# Antibody variants against the fibronectin type-III domain of receptor-type tyrosine-protein phosphatase S

The target was a fibronectin type-III domain of human receptor-type tyrosine-protein phosphatase S.

Target sequence: SPKNFKVKMIMKTSVLLSWEFPDNYNSPTPYKIQYNGLTLDVDGRTTKKLITHLKPHTFYNFVLTNRGSSLGGLQQTVTAWTAFN

Starting antibody Fv, numbered sequentially along each chain: VH: QVQLVQSGAEVKKPGSSVKVSCKASGGNFKYQPLSWVRQAPGQGLEYLGWIVAVDDLTKYNEKFKGRVTITADKSTSTAYMELSSLRSEDTAVYYCARPAKLYGQEPGDLDYWGQGTMVTVSS VL: DVVMTQSPLSLPVTLGQPASISCRSSQSLDSSDGYTPLYWFQQRPGQSPRRLIYKASNRDSGVPDRFSGSGSGTDFTLKISRVEAEDVGVYYCMQARERIPTFGQGTKLEIK

This is the structural model for those sequences.
Amino acid sequence: SPKNFKVKMIMKTSVLLSWEFPDNYNSPTPYKIQYNGLTLDVDGRTTKKLITHLKPHTFYNFVLTNRGSSLGGLQQTVTAWTAFN
Amino acid sequence: QVQLVQSGAEVKKPGSSVKVSCKASGGNFKYQPLSWVRQAPGQGLEYLGWIVAVDDLTKYNEKFKGRVTITADKSTSTAYMELSSLRSEDTAVYYCARPAKLYGQEPGDLDYWGQGTMVTVSS
Amino acid sequence: DVVMTQSPLSLPVTLGQPASISCRSSQSLDSSDGYTPLYWFQQRPGQSPRRLIYKASNRDSGVPDRFSGSGSGTDFTLKISRVEAEDVGVYYCMQARERIPTFGQGTKLEIK
């Protein structure tokens, strides 16, 4: 699974999320990011994703999940408050 | 049903520390921000800070930075506020509060409040 | 820091008469999407605070319609059309423009 899932940048209506590849990364597996009841598929060869069309000044939880393995121990969550202005 | 139950009243000496607990039931403790607010006797409300338990994200009122530490224990659904280097002006009722919403919470979402914990700082 | 200033700080009112509480912020609370992070709380004697109004003008569930909020920018008002005995307590405005909200000083409403 990816590691160090974090919020890299917070803007008014968008948030830039980032992560790092696993230490023994041999082949990419797809990830998904869940937020606000939505699910977004992410290419396993990437390390960041810009999430857009968010409400300003609003709290969001972002959950990163690796689809190719057990879900119970592989979720990572970060939180962000979008900017007011 | 959401309930926030706080620890009991405390009497402390100046220079010591106090740690107040807030046990949540109902809702979604680890994902929702939980706030701490205090009120000195006969005075207004003062916001201390908040925590999101899932990633331990905290934000503190700068007035209290260095003296306030907010933590959470996900396994017991309990948040803690510790105030160090106590002074007489820290005598107050301390409240925890949280939003009702599961998604898209906003900073003013203080829907559920604990019963309050009286902390008295005296010689 | 956004400073919230309430007036009056003490408000004696005759039962059945209207009451009006003013709240002024040191910076505009307007947002680009049209919501205003201004909130009103009621604290009855010996009780925890209770939110009455969110986003300047929206009543919370269970709040009587005699309470109304209005305002924008830096000037906000809470009105009670007909004060009842149960309305005794302290009223606070709160801004939540920043990640750390701030409260006004409070307005103590009393029946005279």

All structures and effects on binding described here were computed, and none was tested by experiment.

## 1. Light A96->G + light R97->Y

Light A96->G + light R97->Y was predicted to be strongly deleterious relative to the starting design, which served as the template. Both original CDR-L3 residues hydrogen-bonded to target H57 through their backbones, and light R97 also lay against target F84. The mutant could not be placed reliably on the target. A flexible glycine beside a bulky tyrosine may have unsettled the loop, although neither change was tested alone.

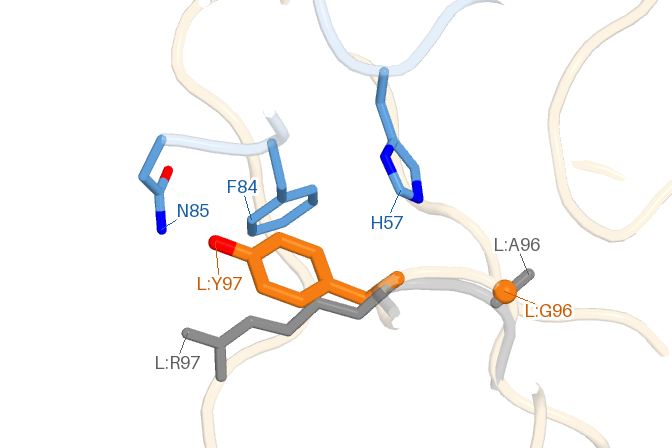
Light A96->G + light R97->Y overlaid on the template's pose, with old side chains in gray, new ones in orange, and target H57, F84 and N85 in blue. In every panel, a dashed line is a polar contact in that particular model; the discussion ignores those that don't recur across predictions.

## 2. Heavy V52->W + heavy L57->T

The prediction for heavy V52->W + heavy L57->T was also strongly deleterious. In CDR-H2, heavy V52 rested on the target strand residues F59 and T79, and heavy L57 touched the same threonine. No dependable binding mode emerged for the mutant. Tryptophan may have been too large for a space occupied by valine, but shortening the leucine could also have contributed.

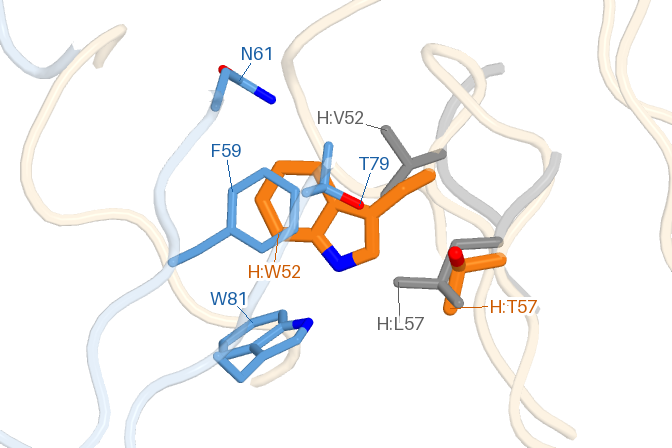
Heavy V52->W + heavy L57->T overlaid on the template's pose, with target F59, N61, T79 and W81.

## 3. Heavy W50->Y

Heavy W50->Y was predicted to be neutral and was not retained. Like tryptophan, tyrosine at this CDR-H2 position packed against target W81, and it added a hydrogen bond to that residue. Elsewhere, heavy L57 lost its packing with target T79, and light R99 lost its hydrogen bond to the target W81 backbone. Gain and losses may have balanced, leaving either aromatic side chain adequate.

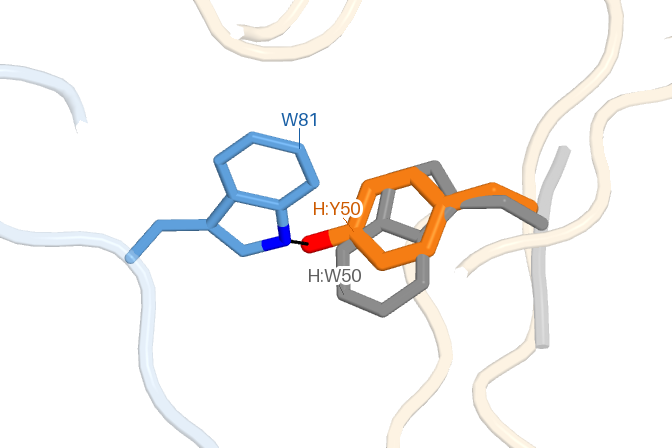
Heavy W50->Y beside target W81.

## 4. Heavy Y31->F + heavy V52->D

Combining heavy Y31->F + heavy V52->D had a strongly deleterious predicted effect. Heavy Y31 in CDR-H1 had engaged target N61 through packing and a backbone hydrogen bond, while heavy V52 had covered target F59 and T79. The mutant's position was too uncertain to assign contacts. Burying a carboxylate against phenylalanine is generally costly, making aspartate the likelier, though unproven, cause.

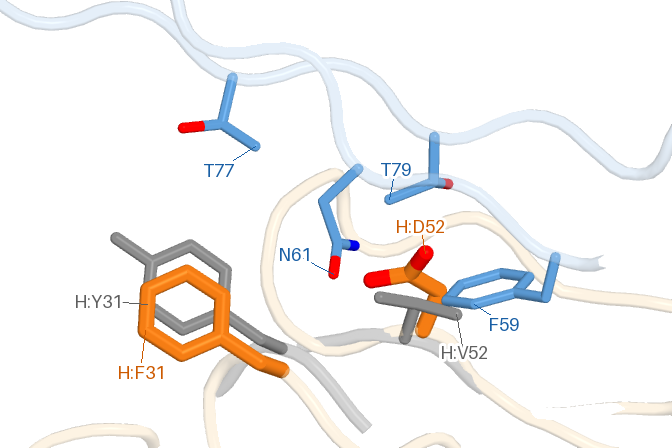
Heavy Y31->F + heavy V52->D superimposed on the template's pose, with target F59, N61, T77 and T79.

## 5. Heavy G104->N + light E98->W

The mutant heavy G104->N + light E98->W was predicted to be strongly deleterious. Heavy G104 in CDR-H3 had only grazed target N36, T58 and F59, and light E98 in CDR-L3 had no consistent partner on the target. These sparse contacts did not explain why the mutant lacked a well-defined complex. Possibly the heavy loop needed the backbone freedom of glycine.

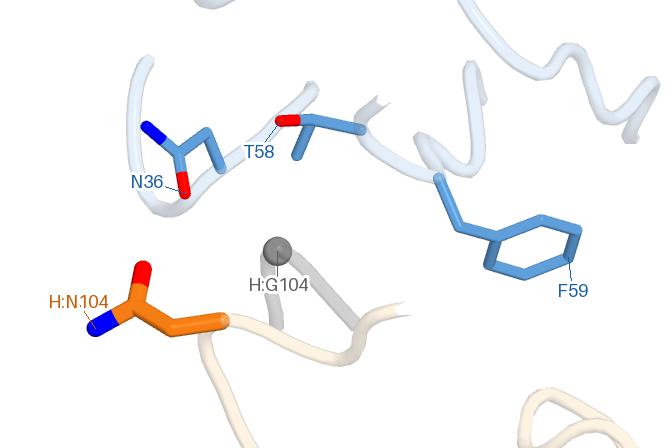
Heavy G104->N superimposed on the template's pose, with target N36, T58 and F59.

## 6. Heavy L57->Y + light S31->L

For heavy L57->Y + light S31->L, the predicted effect was deleterious. In the template, heavy L57 contacted target T79, and light S31 in CDR-L1 sat against target F84. Both replacements were larger and might have crowded their partners, but the modelled arrangement was too unreliable to show this. The starting design remained the template.

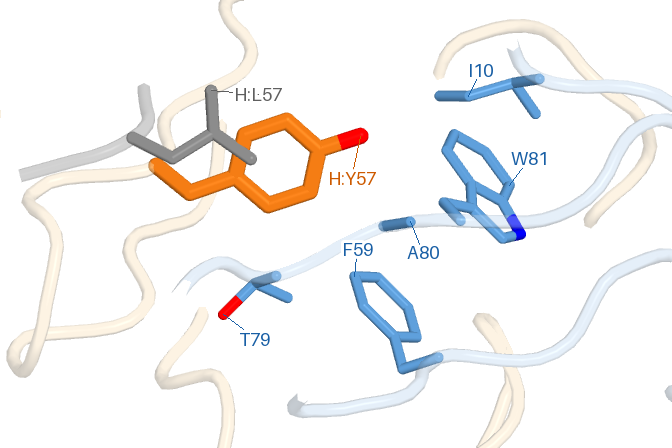
Heavy L57->Y with target I10, F59, T79, A80 and W81.

## 7. Light R99->L

Light R99->L was predicted to be beneficial, and this mutant became the template. The CDR-L3 arginine had packed against target W81 and hydrogen-bonded to its backbone. Leucine kept only the packing, and heavy L57 also eased away from target T79. A nonpolar side chain may have covered the indole ring without the cost of removing water from a charged group, outweighing the lost hydrogen bond.

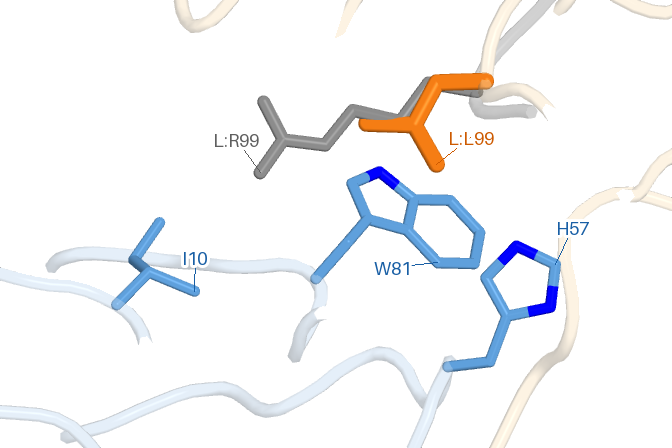
Light R99->L with target I10, H57 and W81.

## 8. Light D30->T

The change light D30->T was predicted to be beneficial and was carried forward. Aspartate and threonine at this CDR-L1 position each made only marginal contact with target F84. Nearby, light S32 lost its hydrogen bond to target K12, and light D33 lost its packing with target P56. The contacts did not account for the improvement, which may have arisen indirectly from the loop's shape or charge.

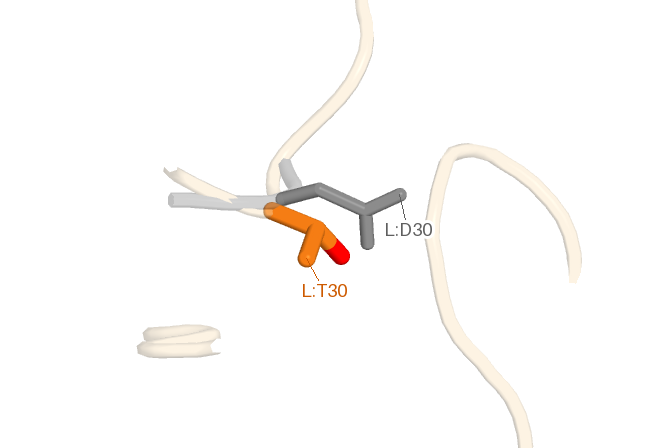
Light D30->T, with no target residue near enough to be drawn.

## 9. Heavy Y31->L + light R97->L

Heavy Y31->L + light R97->L gave a strongly deleterious prediction. In this template, heavy Y31 packed against target N61 and T77 and made a backbone hydrogen bond to the former; leucine retained only the packing with N61. Light L97 preserved the arginine's backbone bond to target H57 and its contact with target F84. The visible losses thus lay in the heavy chain, although removing the light-chain charge could also have mattered.

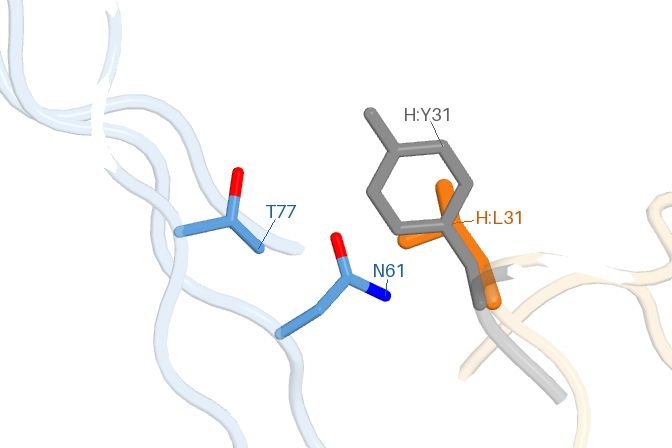
Heavy Y31->L beside target N61 and T77.

## 10. Heavy Q105->M + light P101->L

Together, heavy Q105->M + light P101->L were predicted to be beneficial, and both entered the template. Like glutamine, methionine in CDR-H3 packed against target F59 and formed a backbone-to-backbone hydrogen bond with it. Light position 101 made no persistent target contact before or after, and heavy Y31 lost its backbone bond to target N61. The less polar methionine plausibly suited the phenyl ring better, but an indirect benefit from leucine in CDR-L3 could not be excluded.

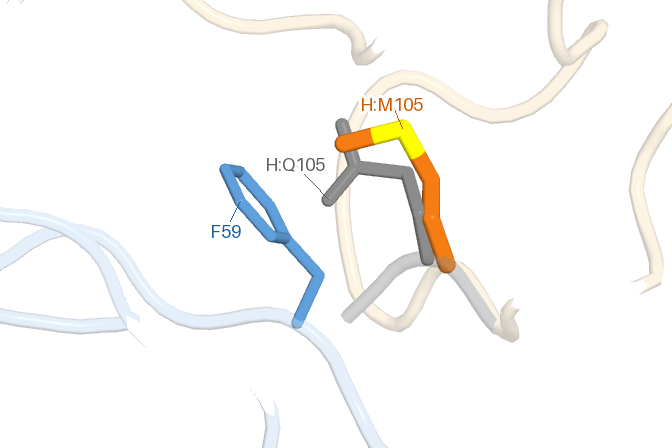
Heavy Q105->M beside target F59.

## 11. Heavy Y31->M

The predicted effect of heavy Y31->M was neutral, so the template kept its tyrosine. That residue now packed only against target N61, whereas methionine reached target T77 as well. An aromatic ring therefore seemed unnecessary in this background, and the broader contact brought no evident advantage.

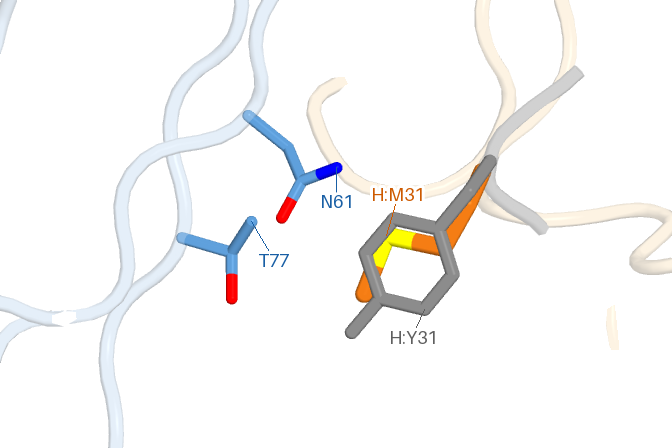
Heavy Y31->M beside target N61 and T77.

## 12. Heavy M105->S + light A96->G

Heavy M105->S + light A96->G was predicted to be deleterious. The backbone hydrogen bonds survived, from heavy S105 to target F59 and from light G96 to target H57, but the short serine no longer packed against the phenylalanine. This suggested that side-chain coverage of target F59 mattered. However, glycine had also been present in mutant 1 and may have shared responsibility.

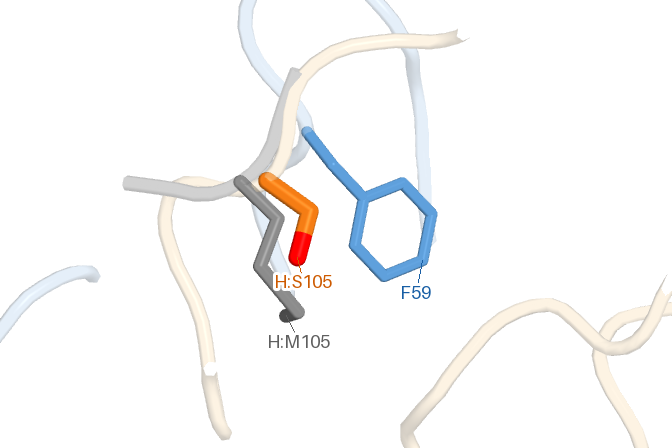
Heavy M105->S beside target F59.

## 13. Light Y35->N

On its own, light Y35->N was predicted to be strongly deleterious. The CDR-L1 tyrosine had lain against the target loop residues H57 and F84, and after its replacement the antibody had no convincing orientation on the target. Asparagine was probably too short and polar to span these rings as tyrosine had.

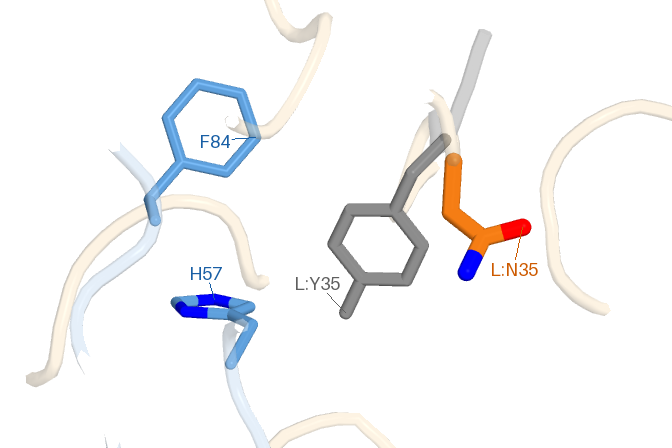
Light Y35->N overlaid on the template's pose, with target H57 and F84.

## 14. Heavy L57->D + heavy E106->S

With heavy L57->D + heavy E106->S, the prediction was deleterious. Before and after the changes, heavy position 57 only brushed target T79, and heavy position 106 only brushed target H57 and W81. Light Y35 even gained a hydrogen bond to target H57. The contacts left the result unexplained, although moving a negative charge from CDR-H3 to CDR-H2 may have been unfavorable.

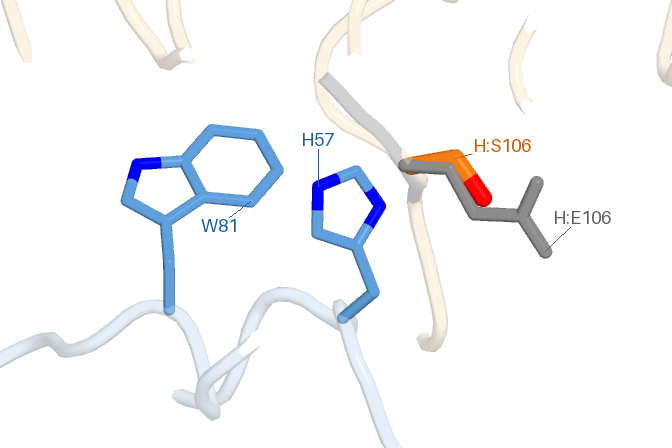
Heavy E106->S near target H57 and W81.

## 15. Heavy M105->Y

Heavy M105->Y was predicted to be strongly deleterious. Tyrosine retained both the backbone hydrogen bond and the packing with target F59, so no lost contact explained the decline. The rigid ring may have fitted poorly where a flexible methionine could adapt to the surface.

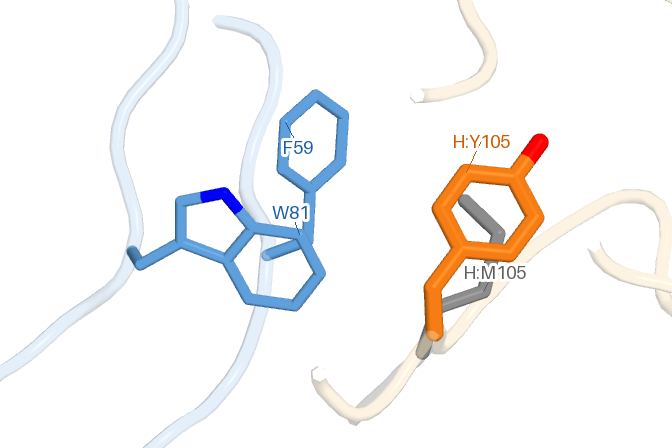
Heavy M105->Y with target F59 and W81.

## 16. Heavy V52->I + heavy D55->H

The pair heavy V52->I + heavy D55->H was strongly deleterious in the prediction. Isoleucine kept the valine's contact with target F59 but lost that with target T79. Heavy D55 had packed against target V78 and T79 and hydrogen-bonded to both the backbone and side chain of the threonine. Histidine kept the side-chain bond, lost the backbone bond and packed against target T77 instead.

Meanwhile, heavy Y103 gained packing with target N36 and G37, and the heavy G104 backbone bonded to target N36. These additions apparently failed to offset the poorer fit of CDR-H2 along the target strand, although the two changes were not separated.

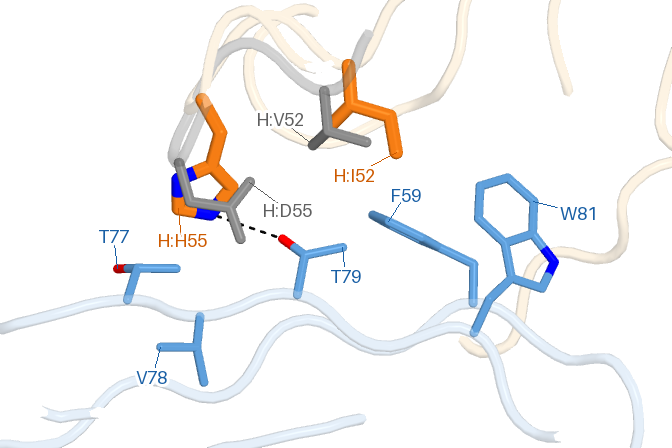
Heavy V52->I + heavy D55->H with target F59, T77, V78, T79 and W81.

## 17. Heavy M105->W

For heavy M105->W, the predicted outcome was strongly deleterious. Tryptophan maintained the backbone bond and packing with target F59 and extended to target N61. Heavy W50 gained contact with target F59, and heavy Y103 with target N36 and G37. However, heavy P33 lost its packing with target W81, as did heavy D55 with target V78. Taken with mutant 15, this suggested that a large ring here strained the surrounding fit even when it created contacts.

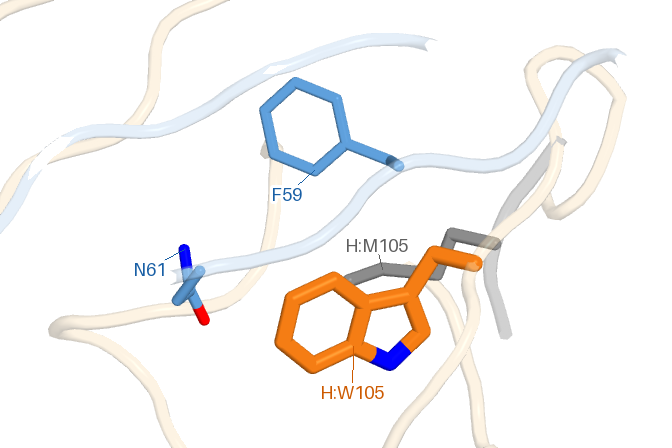
Heavy M105->W with target F59 and N61.

## The best design and the preferences of the target

Mutant 10 was the best design overall, carrying heavy Q105->M + light D30->T + light R99->L + light P101->L. Relative to the start, this combination was predicted to be strongly beneficial.

Final sequence: VH: QVQLVQSGAEVKKPGSSVKVSCKASGGNFKYQPLSWVRQAPGQGLEYLGWIVAVDDLTKYNEKFKGRVTITADKSTSTAYMELSSLRSEDTAVYYCARPAKLYGMEPGDLDYWGQGTMVTVSS VL: DVVMTQSPLSLPVTLGQPASISCRSSQSLTSSDGYTPLYWFQQRPGQSPRRLIYKASNRDSGVPDRFSGSGSGTDFTLKISRVEAEDVGVYYCMQARELILTFGQGTKLEIK

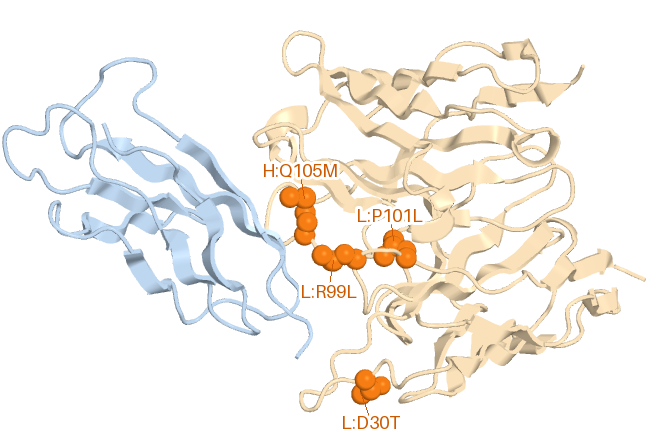
The whole final complex, with the target in pale blue, the antibody in pale orange and side chains that differ from the start as orange spheres.

The final interface was modelled with confidence and centred on target F59, T79 and W81 in the strands and target H57 and F84 in the loops. Over the strands, the predictions favored nonpolar side chains of suitable size. Target F59 was covered by compact heavy P33 and V52 and flexible heavy M105. Target W81 was met by heavy P33 and P107, tryptophan or tyrosine at heavy position 50, and leucine in preference to arginine at light position 99. Heavy D55 supplied a short hydrogen-bond acceptor for target T79, while either tyrosine or methionine at heavy position 31 served against target N61.

At the target loops, the predictions favored keeping aromatic light Y35 across H57 and F84, along with light A96 and R97, whose backbones bonded to target H57. Threonine was preferred to aspartate at light position 30, and light D33 formed a salt bridge with target K12 in the final model.

The predictions argued most directly against large aromatics at heavy position 105 and a short polar residue at light position 35. With less certainty, because the changes came in pairs, they also disfavored added bulk or charge at heavy position 52, histidine at heavy position 55, replacement of heavy L57 and glycine at light position 96. Overall, they favored preserving a close fit around the target's aromatic rings over simply adding contacts.